# Fitting a small helical binder to a mycothiol-dependent isomerase domain

How do you cover a surface where oily and charged side chains lie side by side? Burying a methionine or an aromatic ring is usually favorable, but taking water away from a nearby charge costs energy unless something replaces it. That is the problem posed by our target, a mycothiol-dependent maleylpyruvate isomerase metal-binding domain-containing protein from Pseudonocardiaceae.

Here is the target: MAGMDKQTLMERAAAGAHAVVRNVKPDMYDRPTPCADWDVRTLANHLTHWSAVVSERTARKLPVPADGSEAEGTDYAAEADWPEFFAERLDRAVGAWGAPGAWEGESVMASDPRPADFIGKMLYGELVLHGWDLAKATGQDFDIDPDLAKAALADAEEIAVMAREWAAFGAEVRVPDDASTVDRLLAVTGRDPNWRP

And here is the starting design, a minibinder of 79 residues: SPSLVFLYHALLIKDSLEKAVDAGEISRKEYDDFRKFMRDEISSLKAEPSIAKVKKVLAKVKEEYGGTVFYDIVKEVFQ

Structure prediction before any mutation:
Amino acid sequence: MAGMDKQTLMERAAAGAHAVVRNVKPDMYDRPTPCADWDVRTLANHLTHWSAVVSERTARKLPVPADGSEAEGTDYAAEADWPEFFAERLDRAVGAWGAPGAWEGESVMASDPRPADFIGKMLYGELVLHGWDLAKATGQDFDIDPDLAKAALADAEEIAVMAREWAAFGAEVRVPDDASTVDRLLAVTGRDPNWRP
Amino acid sequence: SPSLVFLYHALLIKDSLEKAVDAGEISRKEYDDFRKFMRDEISSLKAEPSIAKVKKVLAKVKEEYGGTVFYDIVKEVFQ
Repeated sequence: MAGMDKQTLMERAAAGAHAVVRNVKPDMYDRPTPCADWDVRTLANHLTHWSAVVSERTARKLPVPADGSEAEGTDYAAEADWPEFFAERLDRAVGAWGAPGAWEGESVMASDPRPADFIGKMLYGELVLHGWDLAKATGQDFDIDPDLAKAALADAEEIAVMAREWAAFGAEVRVPDDASTVDRLLAVTGRDPNWRP
Repeated sequence: SPSLVFLYHALLIKDSLEKAVDAGEISRKEYDDFRKFMRDEISSLKAEPSIAKVKKVLAKVKEEYGGTVFYDIVKEVFQ
């Protein structure tokens, strides 16, 4: 069976995250999320910055802007049009990842050059995992494509030891041996499928 | 949760050190000791922003592992 290509995975991850973001309202911004130190506003800003704004430039293999316009800390969620801004920038990023050569060679996300396919996998992983975090925090269902869930789980398992060492994942959650692929992905990354505020 | 940039750099450090073990440049024990040190230091910084965490981790690695391949790799990856 042929595996799904990385660009299709990016497209599906983006679609899932967009479906959640479009239903986030400003009165939700102060709610807690599964990311213990982050409220919805902080999570929204993190996801917008890396997976939409920076993502397009890294897919195009352009250098970090010298003017500091990509400095961490921009409050995208403060703008009334944030959901539309997110959607438009995410669409541009997905389009850029679809260009010939985007997944090959190296790019610069924040500092030194790194393999482009590694960056892209990490970015669609962020869309999946933080899409789920945002959905739980805002009371939404999260529909994840089964093939995307399988790919994200494989990627997560590959990095799990280091991700836990760097506190990017929490401690692994126990799930039944017959748990769904989605529940196993959540568990490996330290997420409780039944998390609530 | 640390930023994606922090985790990305952490995985490159792991890959480089595993290659050094495979090449015989460091021992498995030295690598395991370093991993424990990193785990302990990172755990103490859980709530820090990613940029501040990187700076603090670099300072601690320089203090304990300065002059070694461990510090050289960490510094190169986090430049």

Every structure and every effect on binding here is computed by a predictive model, not measured. Each variant is built on the best design so far, which I call the working design, and compared with it. Residue numbers above 79 always belong to the target, and lower ones belong to the binder unless I say otherwise.

## Binder helices 3, 1 and 4

In this model, I51W appears to leave the binder no better or worse at binding the target. The change replaces a branched side chain in helix 3 with a large aromatic one. Neither the starting design nor this variant can be placed reliably on the target, so we have no contacts to interpret. We keep isoleucine.

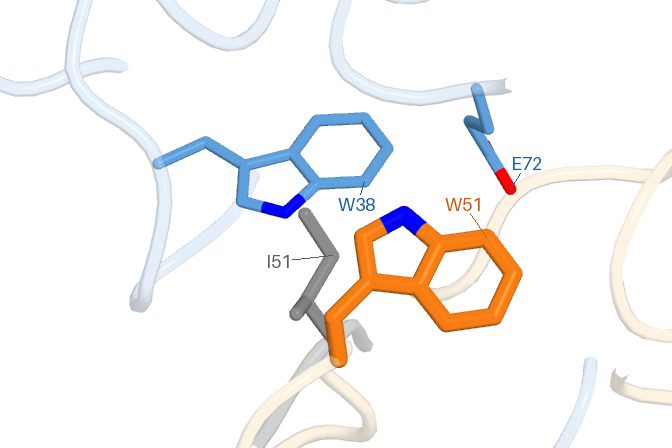
I51W with target W38 and E72, the old binder laid onto the new pose; the old side chain is gray, the new one orange and the target's residues blue. The close-ups each come from a single predicted structure, whose polar contacts are dashed; the discussion ignores those that don't recur across predictions.

On this prediction, V5T would make binding no different. Threonine keeps valine's shape in helix 1 while exchanging a methyl group for a hydroxyl. The binder's placement is still uncertain, so this says little about what the position prefers. Valine stays.

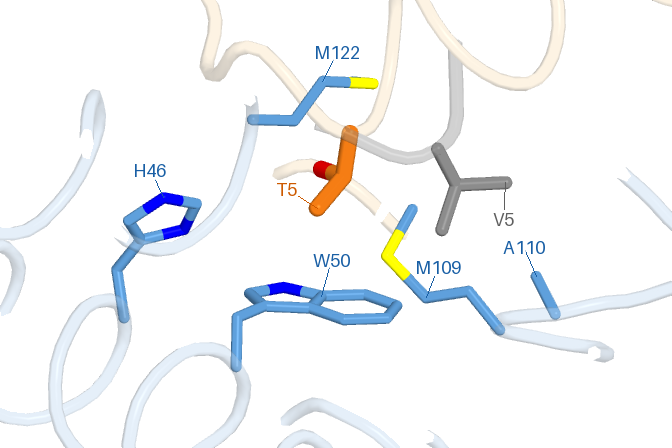
V5T with target H46, W50, M109, A110 and M122.

The E76R variant is expected to gain affinity for the target. With glutamate at this helix 4 position there is no dependable pose; with arginine there is one, and it includes a salt bridge to target D112. A reasonable inference is that a positive charge suits this acidic loop residue, which glutamate might repel. E76R enters the working design.

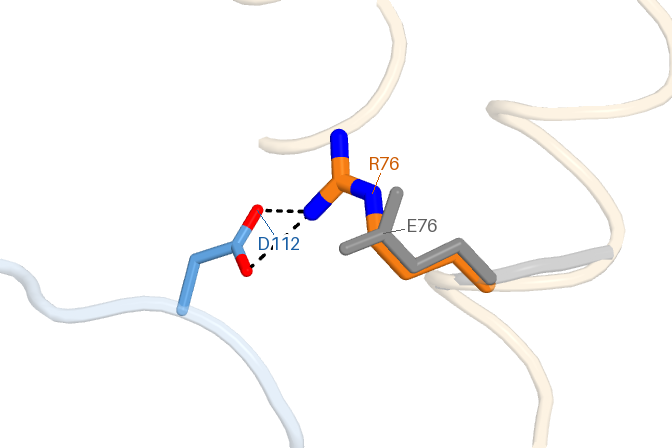
E76R with target D112, the old binder laid onto the new pose.

## The binder's N-terminus and the target around F169 and W166

Now take the binder carrying L4V+I42L, which is predicted to roughly match the working design in binding the target. In helix 1, L4 lies against target M122, G125, E126, L129 and F169, and its backbone hydrogen-bonds to E126. The shorter valine gives up G125 and L129 but keeps the rest. In helix 2, I42 only grazes target W166 and A167, whereas leucine settles against both.

Elsewhere, P2 reaches target R191, S3 gains a hydrogen bond to E126, and L7 leaves A168. Gains and losses may cancel, or both changes may simply be mild. Neither is carried forward.

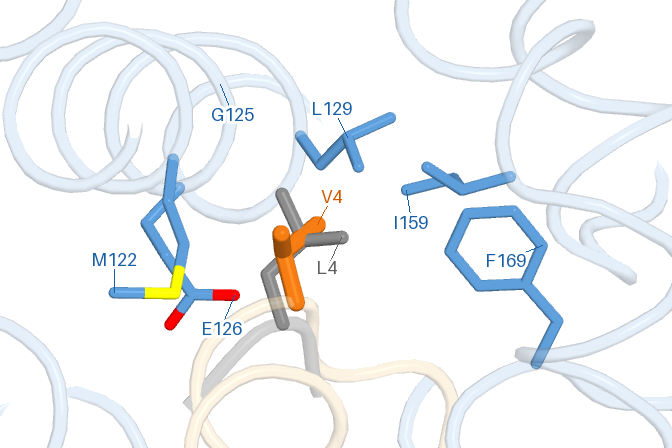
L4V with target M122, G125, E126, L129, I159 and F169.

Once P2G+A10M is made, the binder is expected to grip the target far more tightly than the working design does. P2, in the N-terminal loop, rests on target F169. Glycine instead makes hydrogen bonds through its backbone, to R191 and to the backbone of T189. In helix 1, methionine meets W166 as alanine does, but with a longer side chain to lay on the ring. Binder I13 and Y31 also join W166, and L11 reaches R114, while the salt bridge from R35 to target E165 and a hydrogen bond from A47 to target D37 disappear.

Glycine has the flexibility and backbone NH that proline lacks, and methionine can bury more aromatic surface. Either could explain the gain, and we cannot divide the credit. Both join the working design.

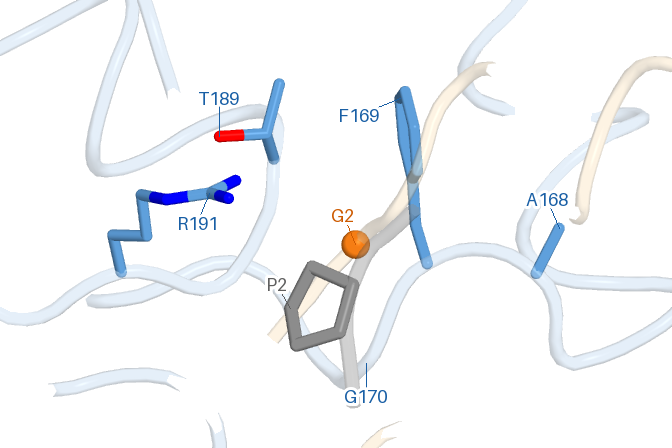
P2G with target A168, F169, G170, T189 and R191.

## Farther along helix 1

What K14F does to predicted binding is leave it about as it is. Lysine lies along target M162 and W166, while phenylalanine touches only W166. Other contacts reshuffle: L7 gains W166 and S3 bonds to target H46, but L4 loses L129, and G2 trades T189 and R191 for A168. An aromatic ring here seems to offer no net advantage over lysine's hydrocarbon stem, so we keep lysine.

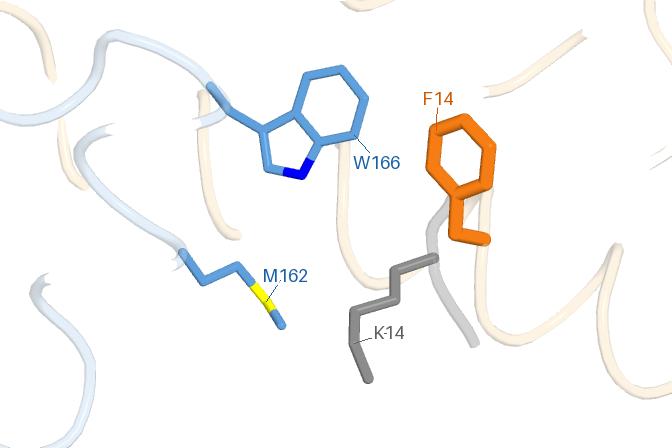
K14F with target M162 and W166.

In this model, L12Y appears to leave the binder worse at binding the target. Leucine sits against target A110 and R114, whereas tyrosine moves over to S111 and D112. The backbone of L11 gains a hydrogen bond to R114, but H9 loses A110, S1 loses R191, and E48 loses target C35. The longer, more polar side chain probably fits this loop less snugly. Leucine remains.

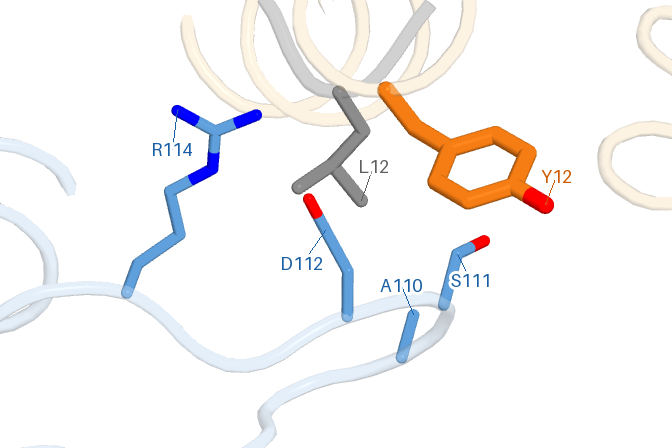
L12Y with target A110, S111, D112 and R114.

## Helices 2 and 3 and the target's tryptophans

On this prediction, I42E would make binding weaker. Both side chains touch target A167, so the partner is the same and the chemistry differs. Alanine's methyl group offers a carboxylate nothing in return for displaced water, which may be the cost. There are also distant shifts: S1 loses R191, L11 loses R114, and G2 exchanges T189 for A168. We stay with isoleucine.

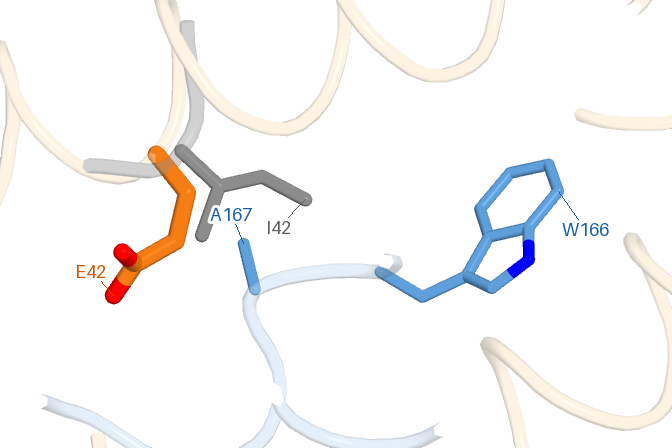
I42E with target W166 and A167.

The S50D variant is predicted to gain affinity for the target. Serine and aspartate both lie against target W38, so the local contact does not explain the result. Aspartate often stabilizes the beginning of a helix, and it might do so for helix 3. Farther away, L7 and R39 gain contact with target W166, and the binder's N-terminus lets go of T189 and R191 as G2 bonds to the backbone of A167. S50D is carried forward.

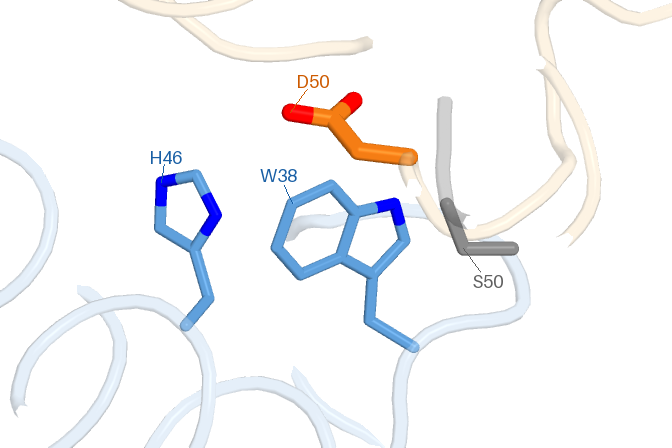
S50D with target W38 and H46.

Here is the binder carrying I42V, which in the model about matches the working design in binding the target. I42 now rests on target W166, and valine does the same without disturbing other contacts. A slightly smaller nonpolar side chain appears sufficient, but it brings no advantage, and isoleucine stays.

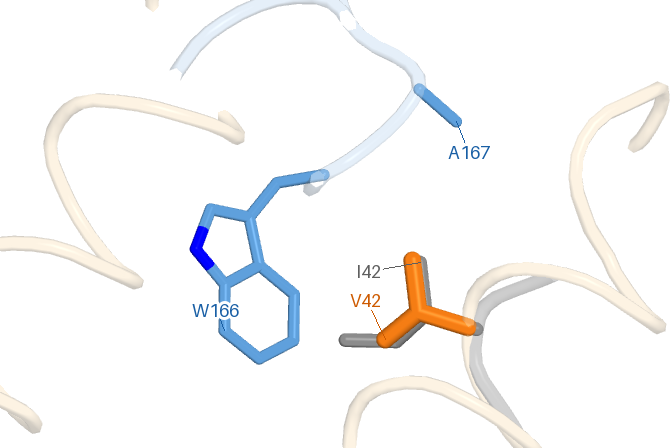
I42V with target W166 and A167.

## Helix 1 against the target's helices

Once L4R is made, the binder is expected to grip the target far more loosely than the working design does. Leucine contacts target M122, G125, E126 and F169. Arginine keeps M122, E126 and F169 but loses G125 and the backbone hydrogen bond to E126. You might expect a salt bridge with that glutamate, yet none appears.

Meanwhile, L7 slides from W166 to I159, A168 and F169, and the backbone bonds from G2 to target A167 and from A47 to target D37 break. The likely trouble is a long, charged side chain in a largely oily spot. We keep leucine.

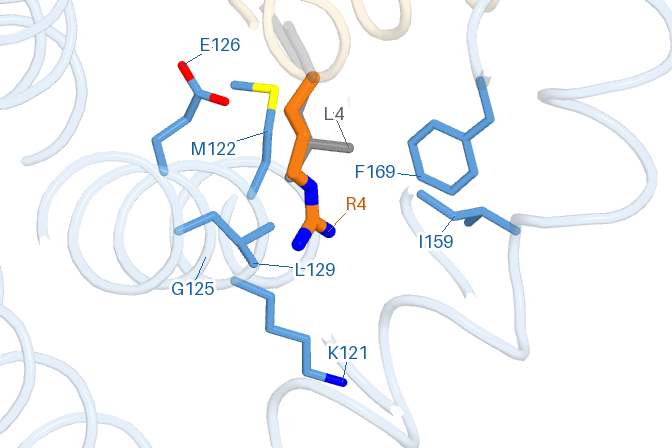
L4R with target K121, M122, G125, E126, L129, I159 and F169.

What L4F does to computed binding is weaken it. Phenylalanine retains all of leucine's partners, including the backbone bond, and adds target L129, A156 and I159. But L7 and R39 come off W166, and G2 returns from A167 to T189 and R191. Perhaps the ring's bulk shifts the binder enough to spoil packing elsewhere. Touching more residues need not mean fitting better, and the change is dropped.

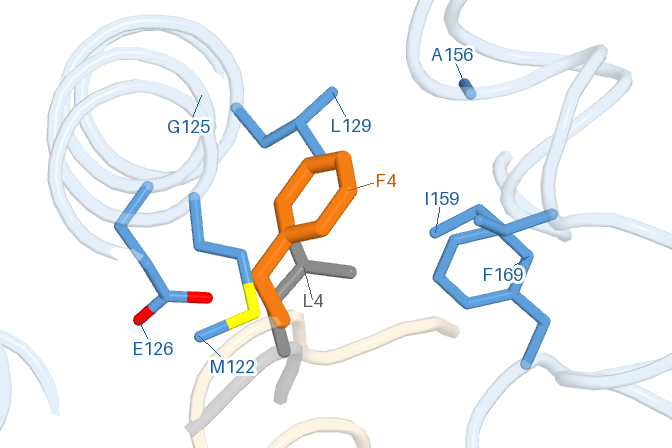
L4F with target M122, G125, E126, L129, A156, I159 and F169.

In this model, L7I+L11Y appears to leave the binder far worse at binding the target. L7 lies on target M162, A163 and W166; isoleucine keeps only A163 of these and turns to I159, A168 and F169. L11 touches F118 and M162, and tyrosine adds R114 and I159. Binder I13 gains W166 while I42 loses it, and the backbone bonds to target A167 and D37 go.

Isoleucine branches close to the backbone, and tyrosine adds bulk and a hydroxyl, so either could disturb the seating of helix 1. This variant cannot tell us which, and both leucines remain.

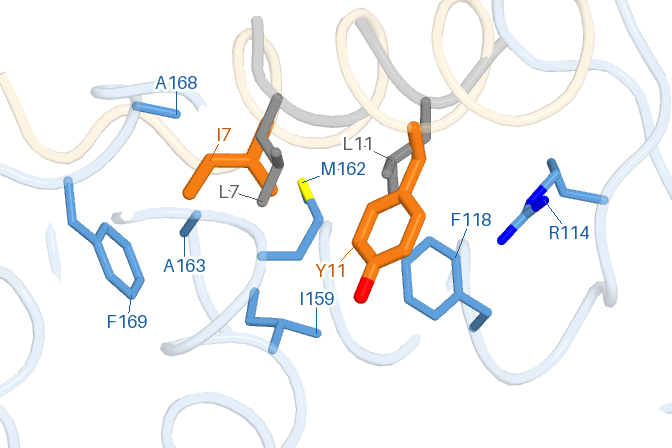
L7I+L11Y with target R114, F118, I159, M162, A163, A168 and F169.

On this prediction, F6V would make binding much weaker. F6 only brushes target W166, and valine makes no consistent target contact, so the direct loss hardly accounts for the size of the effect. The neighbors do change: V5 loses E126, L7 loses W166 and Y8 loses F118. New hydrogen bonds, from S3 to target H46 and from Y8 to the backbones of M109 and A110, evidently do not compensate. My inference is that the ring supports helix 1 within the binder's own fold. Phenylalanine stays.

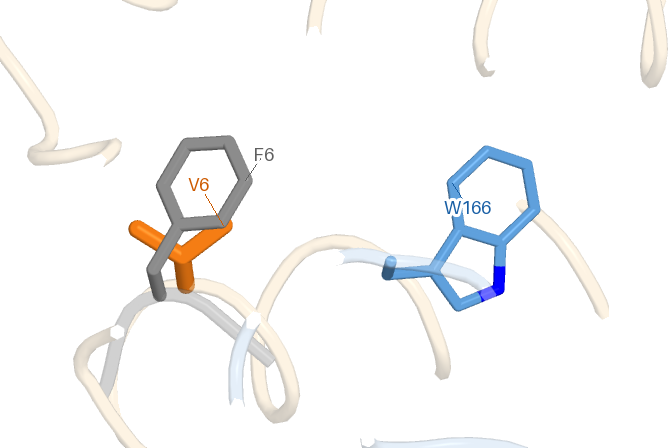
F6V with target W166.

The L11P variant is expected to lose affinity for the target. Leucine spans target F118 and M162, while proline retains only M162. The whole binder shifts: L4 loses G125 and its bond to E126 and picks up target W50 and M109, and G2 releases A167. Proline cannot donate a helical hydrogen bond, so distortion of helix 1 plausibly adds to the lost packing. This change is not kept.

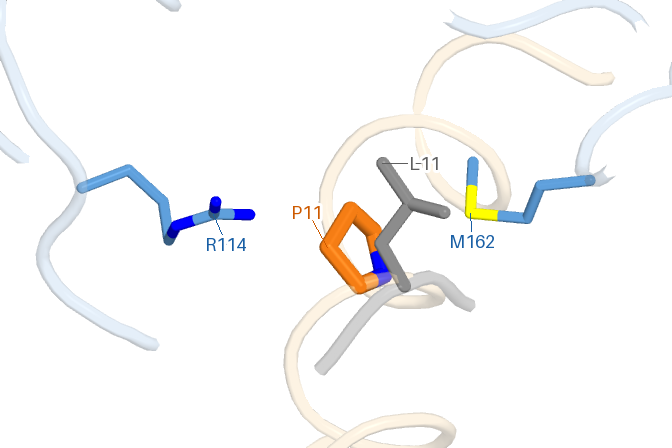
L11P with target R114 and M162, the old binder laid onto the new pose.

## The whole interface

The best design of the series carries P2G+A10M+S50D+E76R. It is predicted to bind far better than the starting design, with a confidently modelled interface.

Its sequence is: SGSLVFLYHMLLIKDSLEKAVDAGEISRKEYDDFRKFMRDEISSLKAEPDIAKVKKVLAKVKEEYGGTVFYDIVKRVFQ

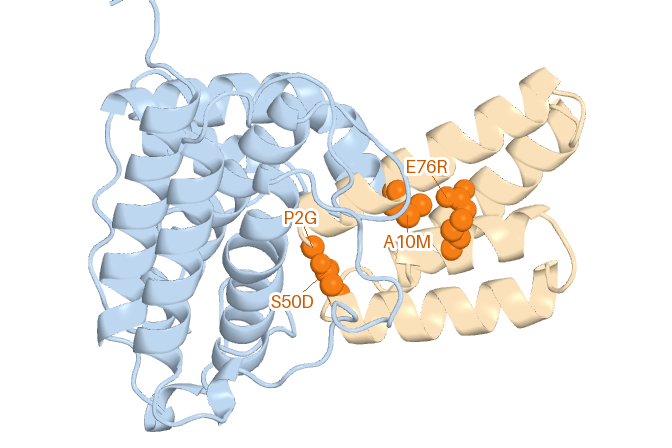
The whole final complex, with the target pale blue, the binder pale orange and the side chains that differ from the start as orange spheres.

So what does this target want? The predictions favor a helix with a closely fitted, mostly nonpolar face: L4 against target M122 and F169, L7 against M162 and W166, L11 against F118 and M162, and L12 against A110 and R114. Binder V5, Y8 and H9 extend that face, and D15 pairs with R114. Target W166 gathers M10, M38, I42, R35 and R39 as well, and at position 42 a branched nonpolar side chain fares better than an acid.

Around this center, the predictions favor arginine at 76 opposite target D112, aspartate at 50 beside target W38, and glycine at 2 together with methionine at 10. They also favor keeping phenylalanine at 6, although it scarcely meets the target.

They argue against arginine or an aromatic ring at 4, proline at 11, tyrosine at 12, and the pairing of isoleucine at 7 with tyrosine at 11. Across the leucine positions, modelled binding favors medium-sized aliphatic side chains on an intact helix, even where a larger residue would touch more of the target.